# Minibinder substitutions against an actinomycete antibiotic biosynthesis monooxygenase

The starting design was a 66-residue, four-helix minibinder that lay across helices and an adjoining loop of its target, an antibiotic biosynthesis monooxygenase from Actinomycetes.

Target sequence: MFAVTRLRVPEDDVPAFTAAVDALLAALAARPGHRGGDVGRCVDDPALWALVTRWDGVGAYRRALSAAEVKIAGAPVWVHALDEPGVYDPI

Starting design: NEEEEEEEEEALRLYPDFTPAERLAIRWQKRPSPANWRAAMRGKSRAEREEIFRRIVEKLKARLAQ

Co-folded model of the target and the binder:
């Protein structure tokens, strides 16, 4: 499965956001069932960002999100998240 | 639904010292969905959201130090 989180980040927050998302991706990568991850800035709207992570399954993703280290690293990232569904089963 | 009720009960057991707003944000972190986002974030300013997550981080770090 893969998870997509879109985020809206004000320009003033971008330096702190990029540091925080790097830490979050590292914390997620240490979790069982992690298959990869990436973060990107939208070309057509520079305030929009996308965090994409891949997992062995929804259970692995949810267990990773439950870890204290992931919650700590994720807090300054998730504050920017949009109200959107983000859990996908690949075809 | 039954799964949401189980998650709320677990959060109360695991985080009894968290405020209701902090528990909702923790639930959304664990299971991000539009419904959980709205429960945690709707109607809150950016500063209010940042403060909630800052307090969560403080409490989580304190638990890890034990």
């Amino acid at each position: 499965m893969f998870a997509v989180t879109r985020l809206r980040v004000p320009e003033d927050d971008v330096p702190a956001f990029t540091a925080a998302v790097d830490a979050l991706l590292a914390a997620l990568a240490a979790r069982p069932g992690h298959r990869g991850g990436d973060v990107g800035r939208c070309v057509d709207d520079p305030a929009l960002w996308a965090l994409v992570t891949r997992w062995d399954g929804v259970g692995a993703y949810r267990r990773a999100l439950s870890a204290a280290e992931v919650k700590i690293a994720g807090a300054p990232v998730w504050v920017h998240a949009l109200d959107e569904p983000g859990v996908y089963d690949p075809i | 639904n039954e799964e949401e009720e189980e998650e709320e009960e677990e959060a109360l057991r695991l985080y009894p010292d968290f405020t209701p707003a902090e528990r909702l944000a923790i639930r959304w972190q664990k299971r991000p969905s539009p419904a959980n986002w709205r429960a945690a974030m709707r109607g809150k300013s950016r500063a209010e959201r940042e403060e909630i997550f800052r307090r969560i981080v403080e409490k989580l770090k304190a638990r890890l130090a034990q």

Binder helix 2 rested against target S66, K71, W78 and A81, while helix 3 covered the target loop from A81 to P85. Helix 4 ran along a largely nonpolar strip formed by target A68, I72, A75 and V79. Binder E3, R38 and R46 made salt bridges with target R62, D83 and D13, respectively.

All structures and binding effects were predicted from computer models, not measured. Each variant was built on, and compared with, the best design so far, called the baseline.

## E50Q+L64D

For E50Q+L64D, predicted binding held steady. In helix 4, Q50 kept the contact with target V79 while removing a negative charge near target D13. L64 had rested on target A68, whereas D64 only grazed A68 and I72, and binder R46 stopped lying against target H80. Small gains and losses may have cancelled, and the baseline stayed.

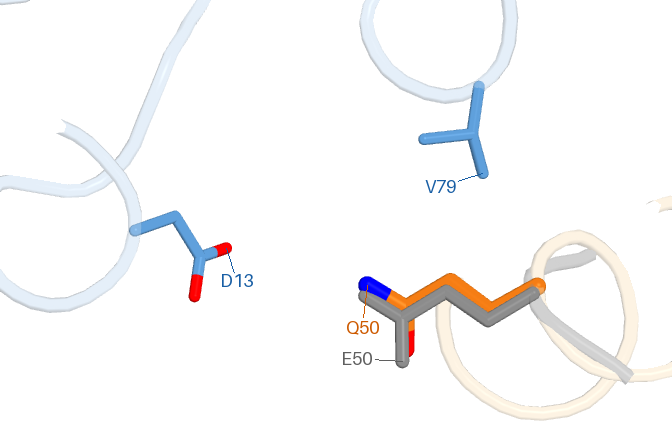
E50Q beside target D13 and V79, with the old side chain gray, the new one orange and target residues blue. Each close-up shows one of several predicted models, with close polar atoms joined by dashes; the text goes by what most predictions agree on, which may be fewer bonds.

## K30R+W37R

Relative to the baseline, K30R+W37R weakened the predicted association, and the variant could not be placed reliably. K30 had touched target S66, while W37 had covered target L82 and D83 and hydrogen-bonded to the A81 backbone. Arginine may have been a poor substitute for that broad ring.

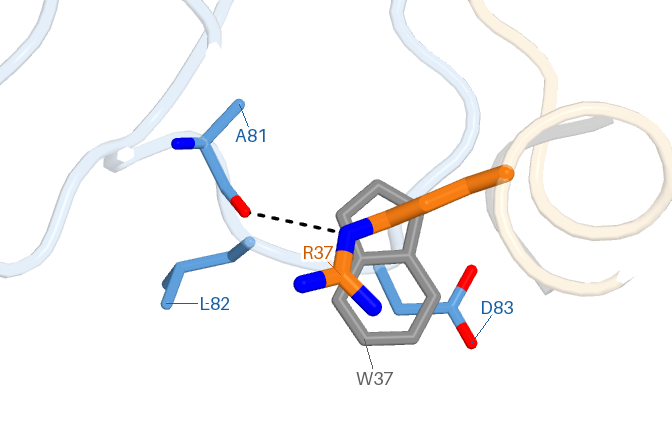
W37R with target A81, L82 and D83.

## Y15W+R46E

Carrying Y15W+R46E, the design was predicted to bind much like the baseline, which was retained. Loop residue Y15 had hydrogen-bonded to target K71, and R46 had engaged target D13 and H80. Removing the hydroxyl and reversing the charge might have been expected to hurt, but the variant's pose was uncertain, leaving the result doubtful and unexplained.

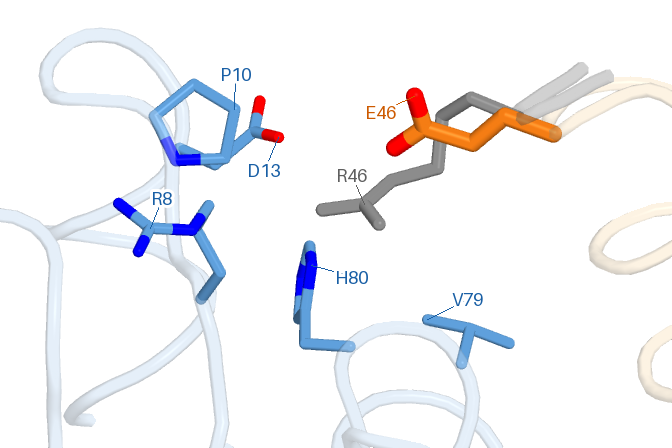
R46E with target R8, P10, D13, V79 and H80.

## F53R+L60W

Predicted binding by F53R+L60W trailed that of the baseline, and no dependable pose emerged. F53 had covered target A75 and V79, and L60 had fitted against target K71 and I72. A charge on the nonpolar strip, a bulkier ring, or both could have disturbed the seating of helix 4.

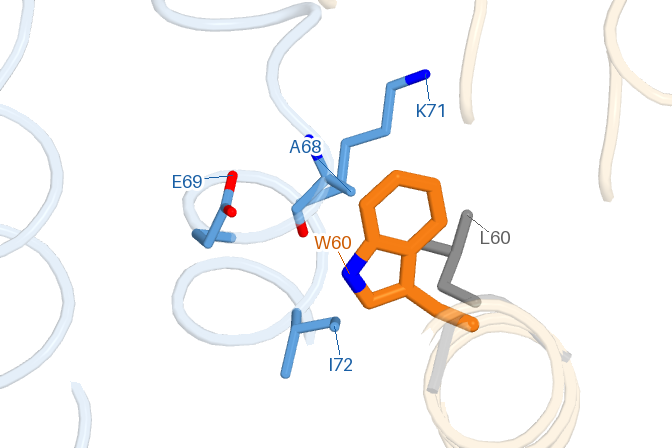
L60W laid onto the earlier design's pose, with target A68, E69, K71 and I72.

## L60K+L64D

L60K+L64D hindered binding in the model and left the pose unresolved. Both leucines had offered nonpolar surface to the target, at K71 and I72 for L60 and at A68 for L64. Because L64D had been tolerated alongside E50Q, the likelier culprit was L60K, which would put a positive charge near target K71.

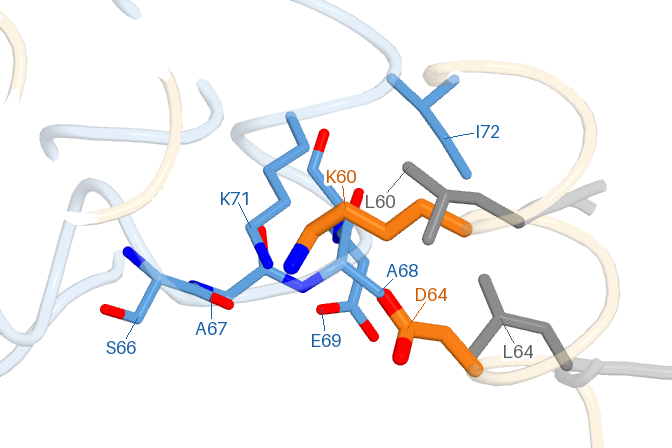
L60K+L64D laid onto the earlier design's pose, with target S66, A67, A68, E69, K71 and I72.

## Q29W+P32F

For Q29W+P32F, computed binding was lower, with no trustworthy placement. Q29 had lain against target K71 and W78 and hydrogen-bonded to the K71 backbone, while loop residue P32 had touched target L65. Two large rings may have crowded this area, and losing proline may have loosened the loop.

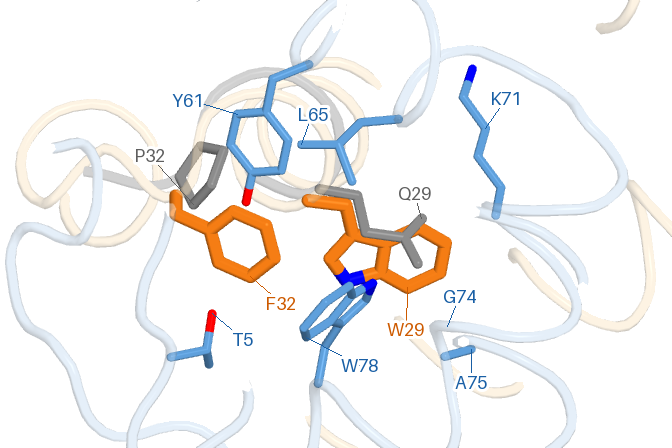
Q29W+P32F with target T5, Y61, L65, K71, G74, A75 and W78.

## R49Q+F53I

R49Q+F53I weakened the modelled association and left the binder's position in doubt. R49 had only brushed target V79, so the loss of F53 seemed the more plausible cause. Isoleucine is also nonpolar, but its shorter, branched side chain may not have spanned target A75 and V79.

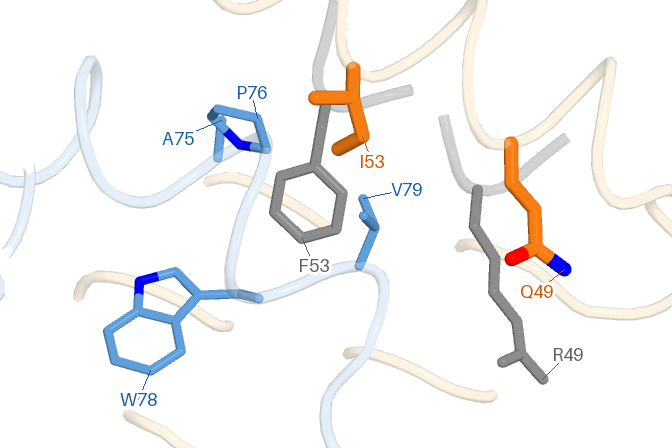
R49Q+F53I with target A75, P76, W78 and V79.

## K30E+W37F

Carrying K30E+W37F, the design was predicted to be a far stronger binder, and it became the baseline. In helix 2, E30 kept the contact with target S66 and added a salt bridge to target K71. In helix 3, F37 still covered target L82 and D83, though it could not hydrogen-bond to the A81 backbone. Pairing opposite charges offered a natural explanation, but neither substitution was tested alone.

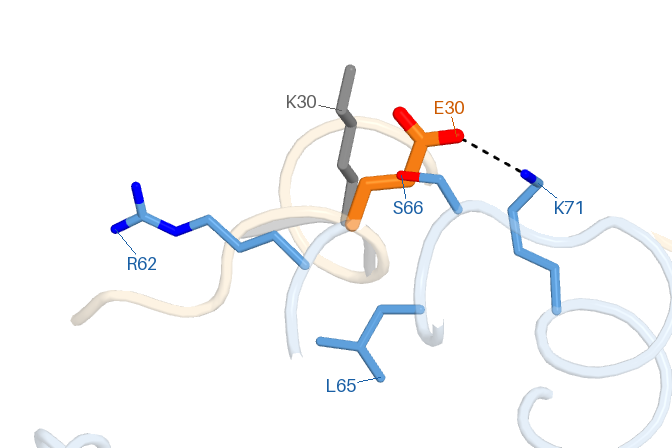
K30E with target R62, L65, S66 and K71.

## R31L+K61E

Predicted binding by R31L+K61E fell far behind the baseline. Loop residue L31 still touched target R62, now without a like charge, and E61 still touched target I72. Binder I26, P34 and F37 even gained contacts with target K71, E84 and A81, respectively. The contacts did not explain the drop.

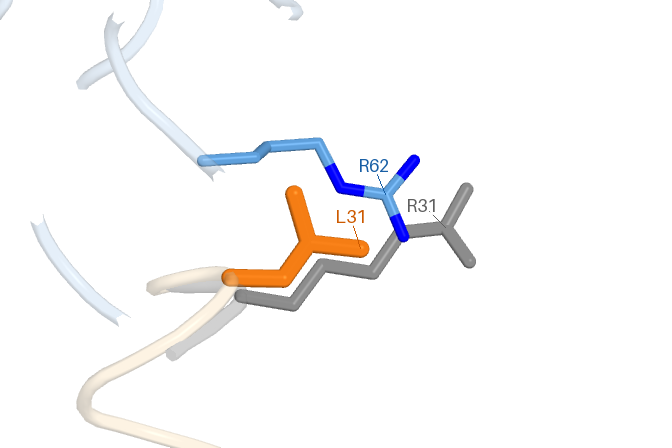
R31L beside target R62.

## R31K+E50W

R31K+E50W was neutral for predicted binding and was not kept. Like arginine, K31 lay against target R62 with a like charge. W50 removed the negative charge near target D13 and extended the V79 contact to target P76, while binder R46 reached target P10. The added surface brought no evident benefit.

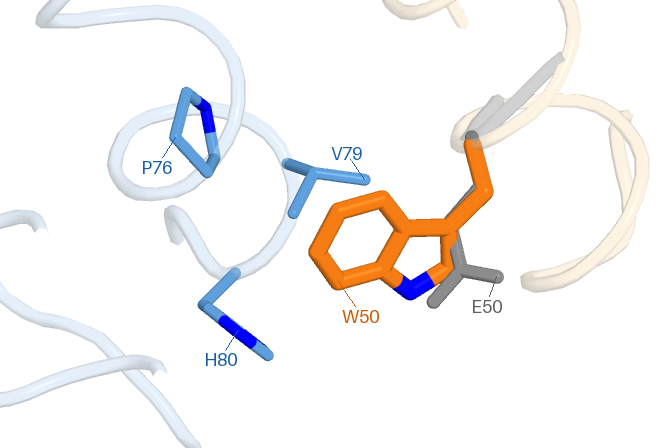
E50W with target P76, V79 and H80.

## R31E+F37P

For R31E+F37P, predicted binding was far lower, and the pose was unreliable. E31 could in principle have paired with target R62. Proline, however, removed the ring covering target L82 and D83 and may have distorted helix 3, so the charge reversal could not be judged separately.

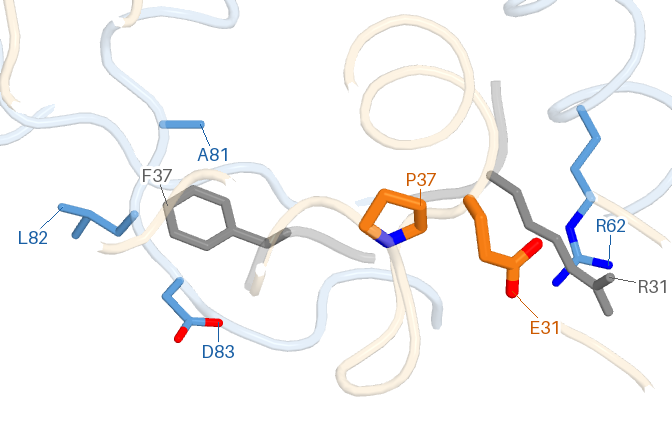
R31E+F37P laid onto the earlier design's pose, with target R62, A81, L82 and D83.

## E30L+R49A

Relative to the baseline, E30L+R49A greatly weakened the computed association, and no clear pose was found. Leucine could not keep the salt bridge from E30 to target K71, whereas R49 had made only glancing contact with target V79. This supported a role for the acid at position 30 without isolating it.

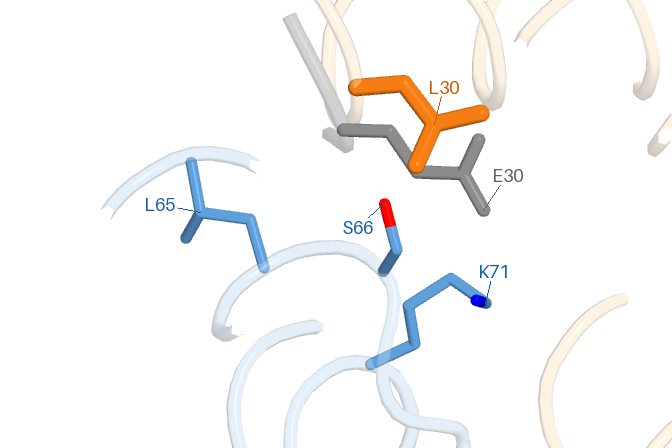
E30L laid onto the earlier design's pose, with target L65, S66 and K71.

## R31F+F37H

Carrying R31F+F37H, the design was expected to be a weaker binder. F31 lay against target R62 without charge repulsion, and H37 kept the target L82 and D83 contacts while restoring the hydrogen bond to the A81 backbone. Binder P32 and P34 also reached target Y61 and E84. These gains left the decline unexplained, although histidine's polarity may have suited target L82 less well.

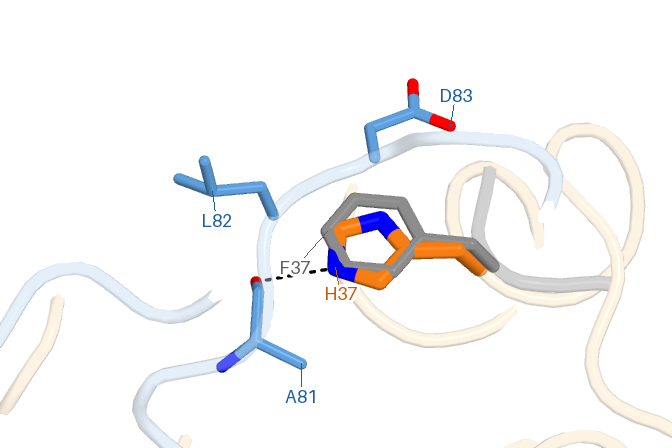
F37H with target A81, L82 and D83.

## R49Q+L60D

Predicted binding by R49Q+L60D trailed the baseline by a wide margin, with an uncertain pose. R49 had been marginal at target V79, but L60 had sat against target K71 and I72. Aspartate, short and charged, probably could not replace that nonpolar contact, even with a lysine nearby.

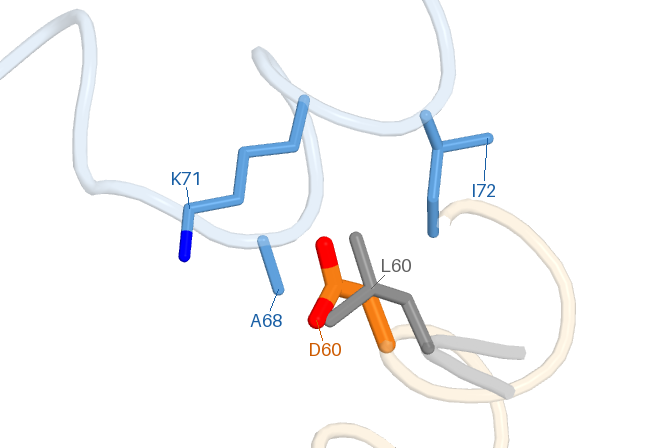
L60D with target A68, K71 and I72.

## Q29M+R46L

Q29M+R46L helped predicted binding and became the baseline. M29 gave up the hydrogen bond to the target K71 backbone but kept touching K71 and W78 and added target A75. At the start of helix 4, L46 traded a salt bridge to target D13 and a hydrogen bond to H80 for close contact with target P10 and H80. Binder Y15 also lost its hydrogen bond to target K71. Better nonpolar fit, at either or both sites, apparently outweighed these polar losses.

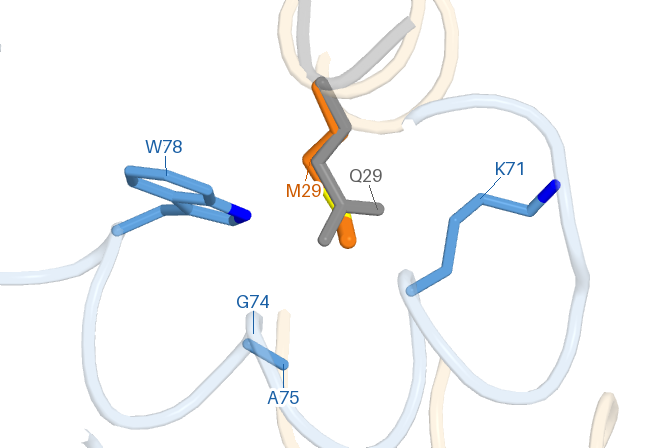
Q29M with target K71, G74, A75 and W78.

## R42G+I56V

For R42G+I56V, modelled binding was essentially unchanged, and the baseline stood. Neither loop position 42 nor helix 4 position 56 touched the target consistently, before or after. Binder M41 gained a contact with target V79 to no apparent effect.

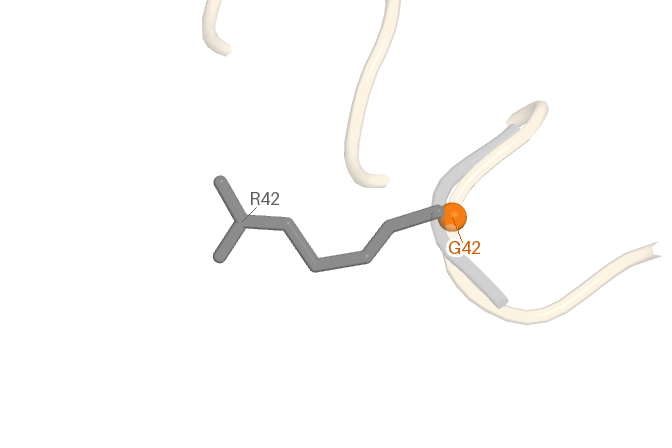
R42G, with no target residue close enough to be drawn.

## R49V+K61R

R49V+K61R did not appreciably alter the predicted association and was not kept. V49 met target V79 more fully than arginine had, and R61 preserved both the positive charge and the contact with target I72. Binder Y15 regained its hydrogen bond to target K71, but M29 lost target W78 and L46 lost target P10 and H80, perhaps offsetting the gains.

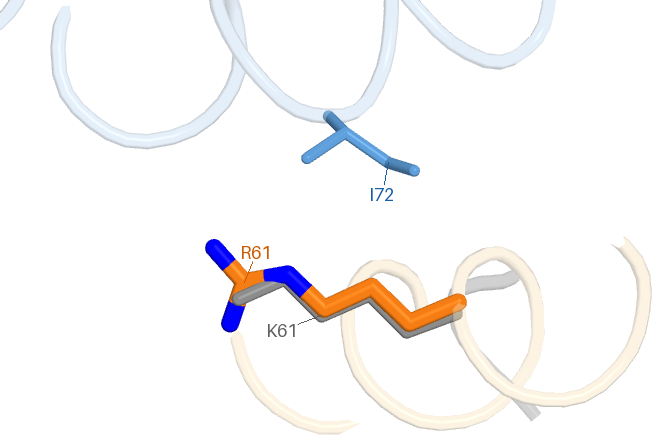
K61R beside target I72.

## The resulting design

The best design carried Q29M+K30E+W37F+R46L. It had a confidently modelled interface and was predicted to bind far better than the starting design.

Final sequence: NEEEEEEEEEALRLYPDFTPAERLAIRWMERPSPANFRAAMRGKSLAEREEIFRRIVEKLKARLAQ

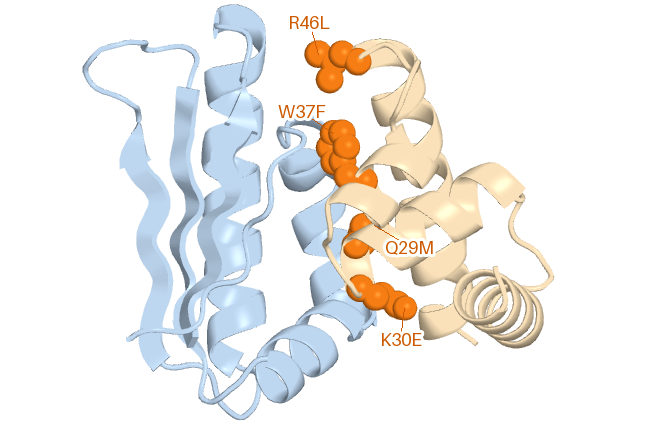
The whole final complex, with the target pale blue, the binder pale orange and side chains that differ from the start as orange spheres.

## What this target wants from a binder

The predictions favored broad nonpolar coverage with one well-placed charge, although substitutions came in pairs and individual roles remained inferences. The favored binder had an acid at position 30 to meet target K71, a flexible nonpolar side chain at 29 against target A75 and W78, phenylalanine at 37 over the target A81–D83 loop, and leucine at 46 by target P10 and H80. F53 and L60 appeared to anchor helix 4 on the target's nonpolar strip. Binder W28 and V57 added contacts but were never varied.

Binder positions 42, 50, 56 and 64 tolerated change, as did 49 when given valine. Positions 31 and 61 held up only in variants that kept their positive charge, for reasons the contacts did not reveal. The predictions argued against charged or ill-fitting side chains at 53 and 60, large rings at 29 and 32 together, and arginine, proline or histidine at 37. Extra contacts or hydrogen bonds alone were no assurance of stronger predicted binding.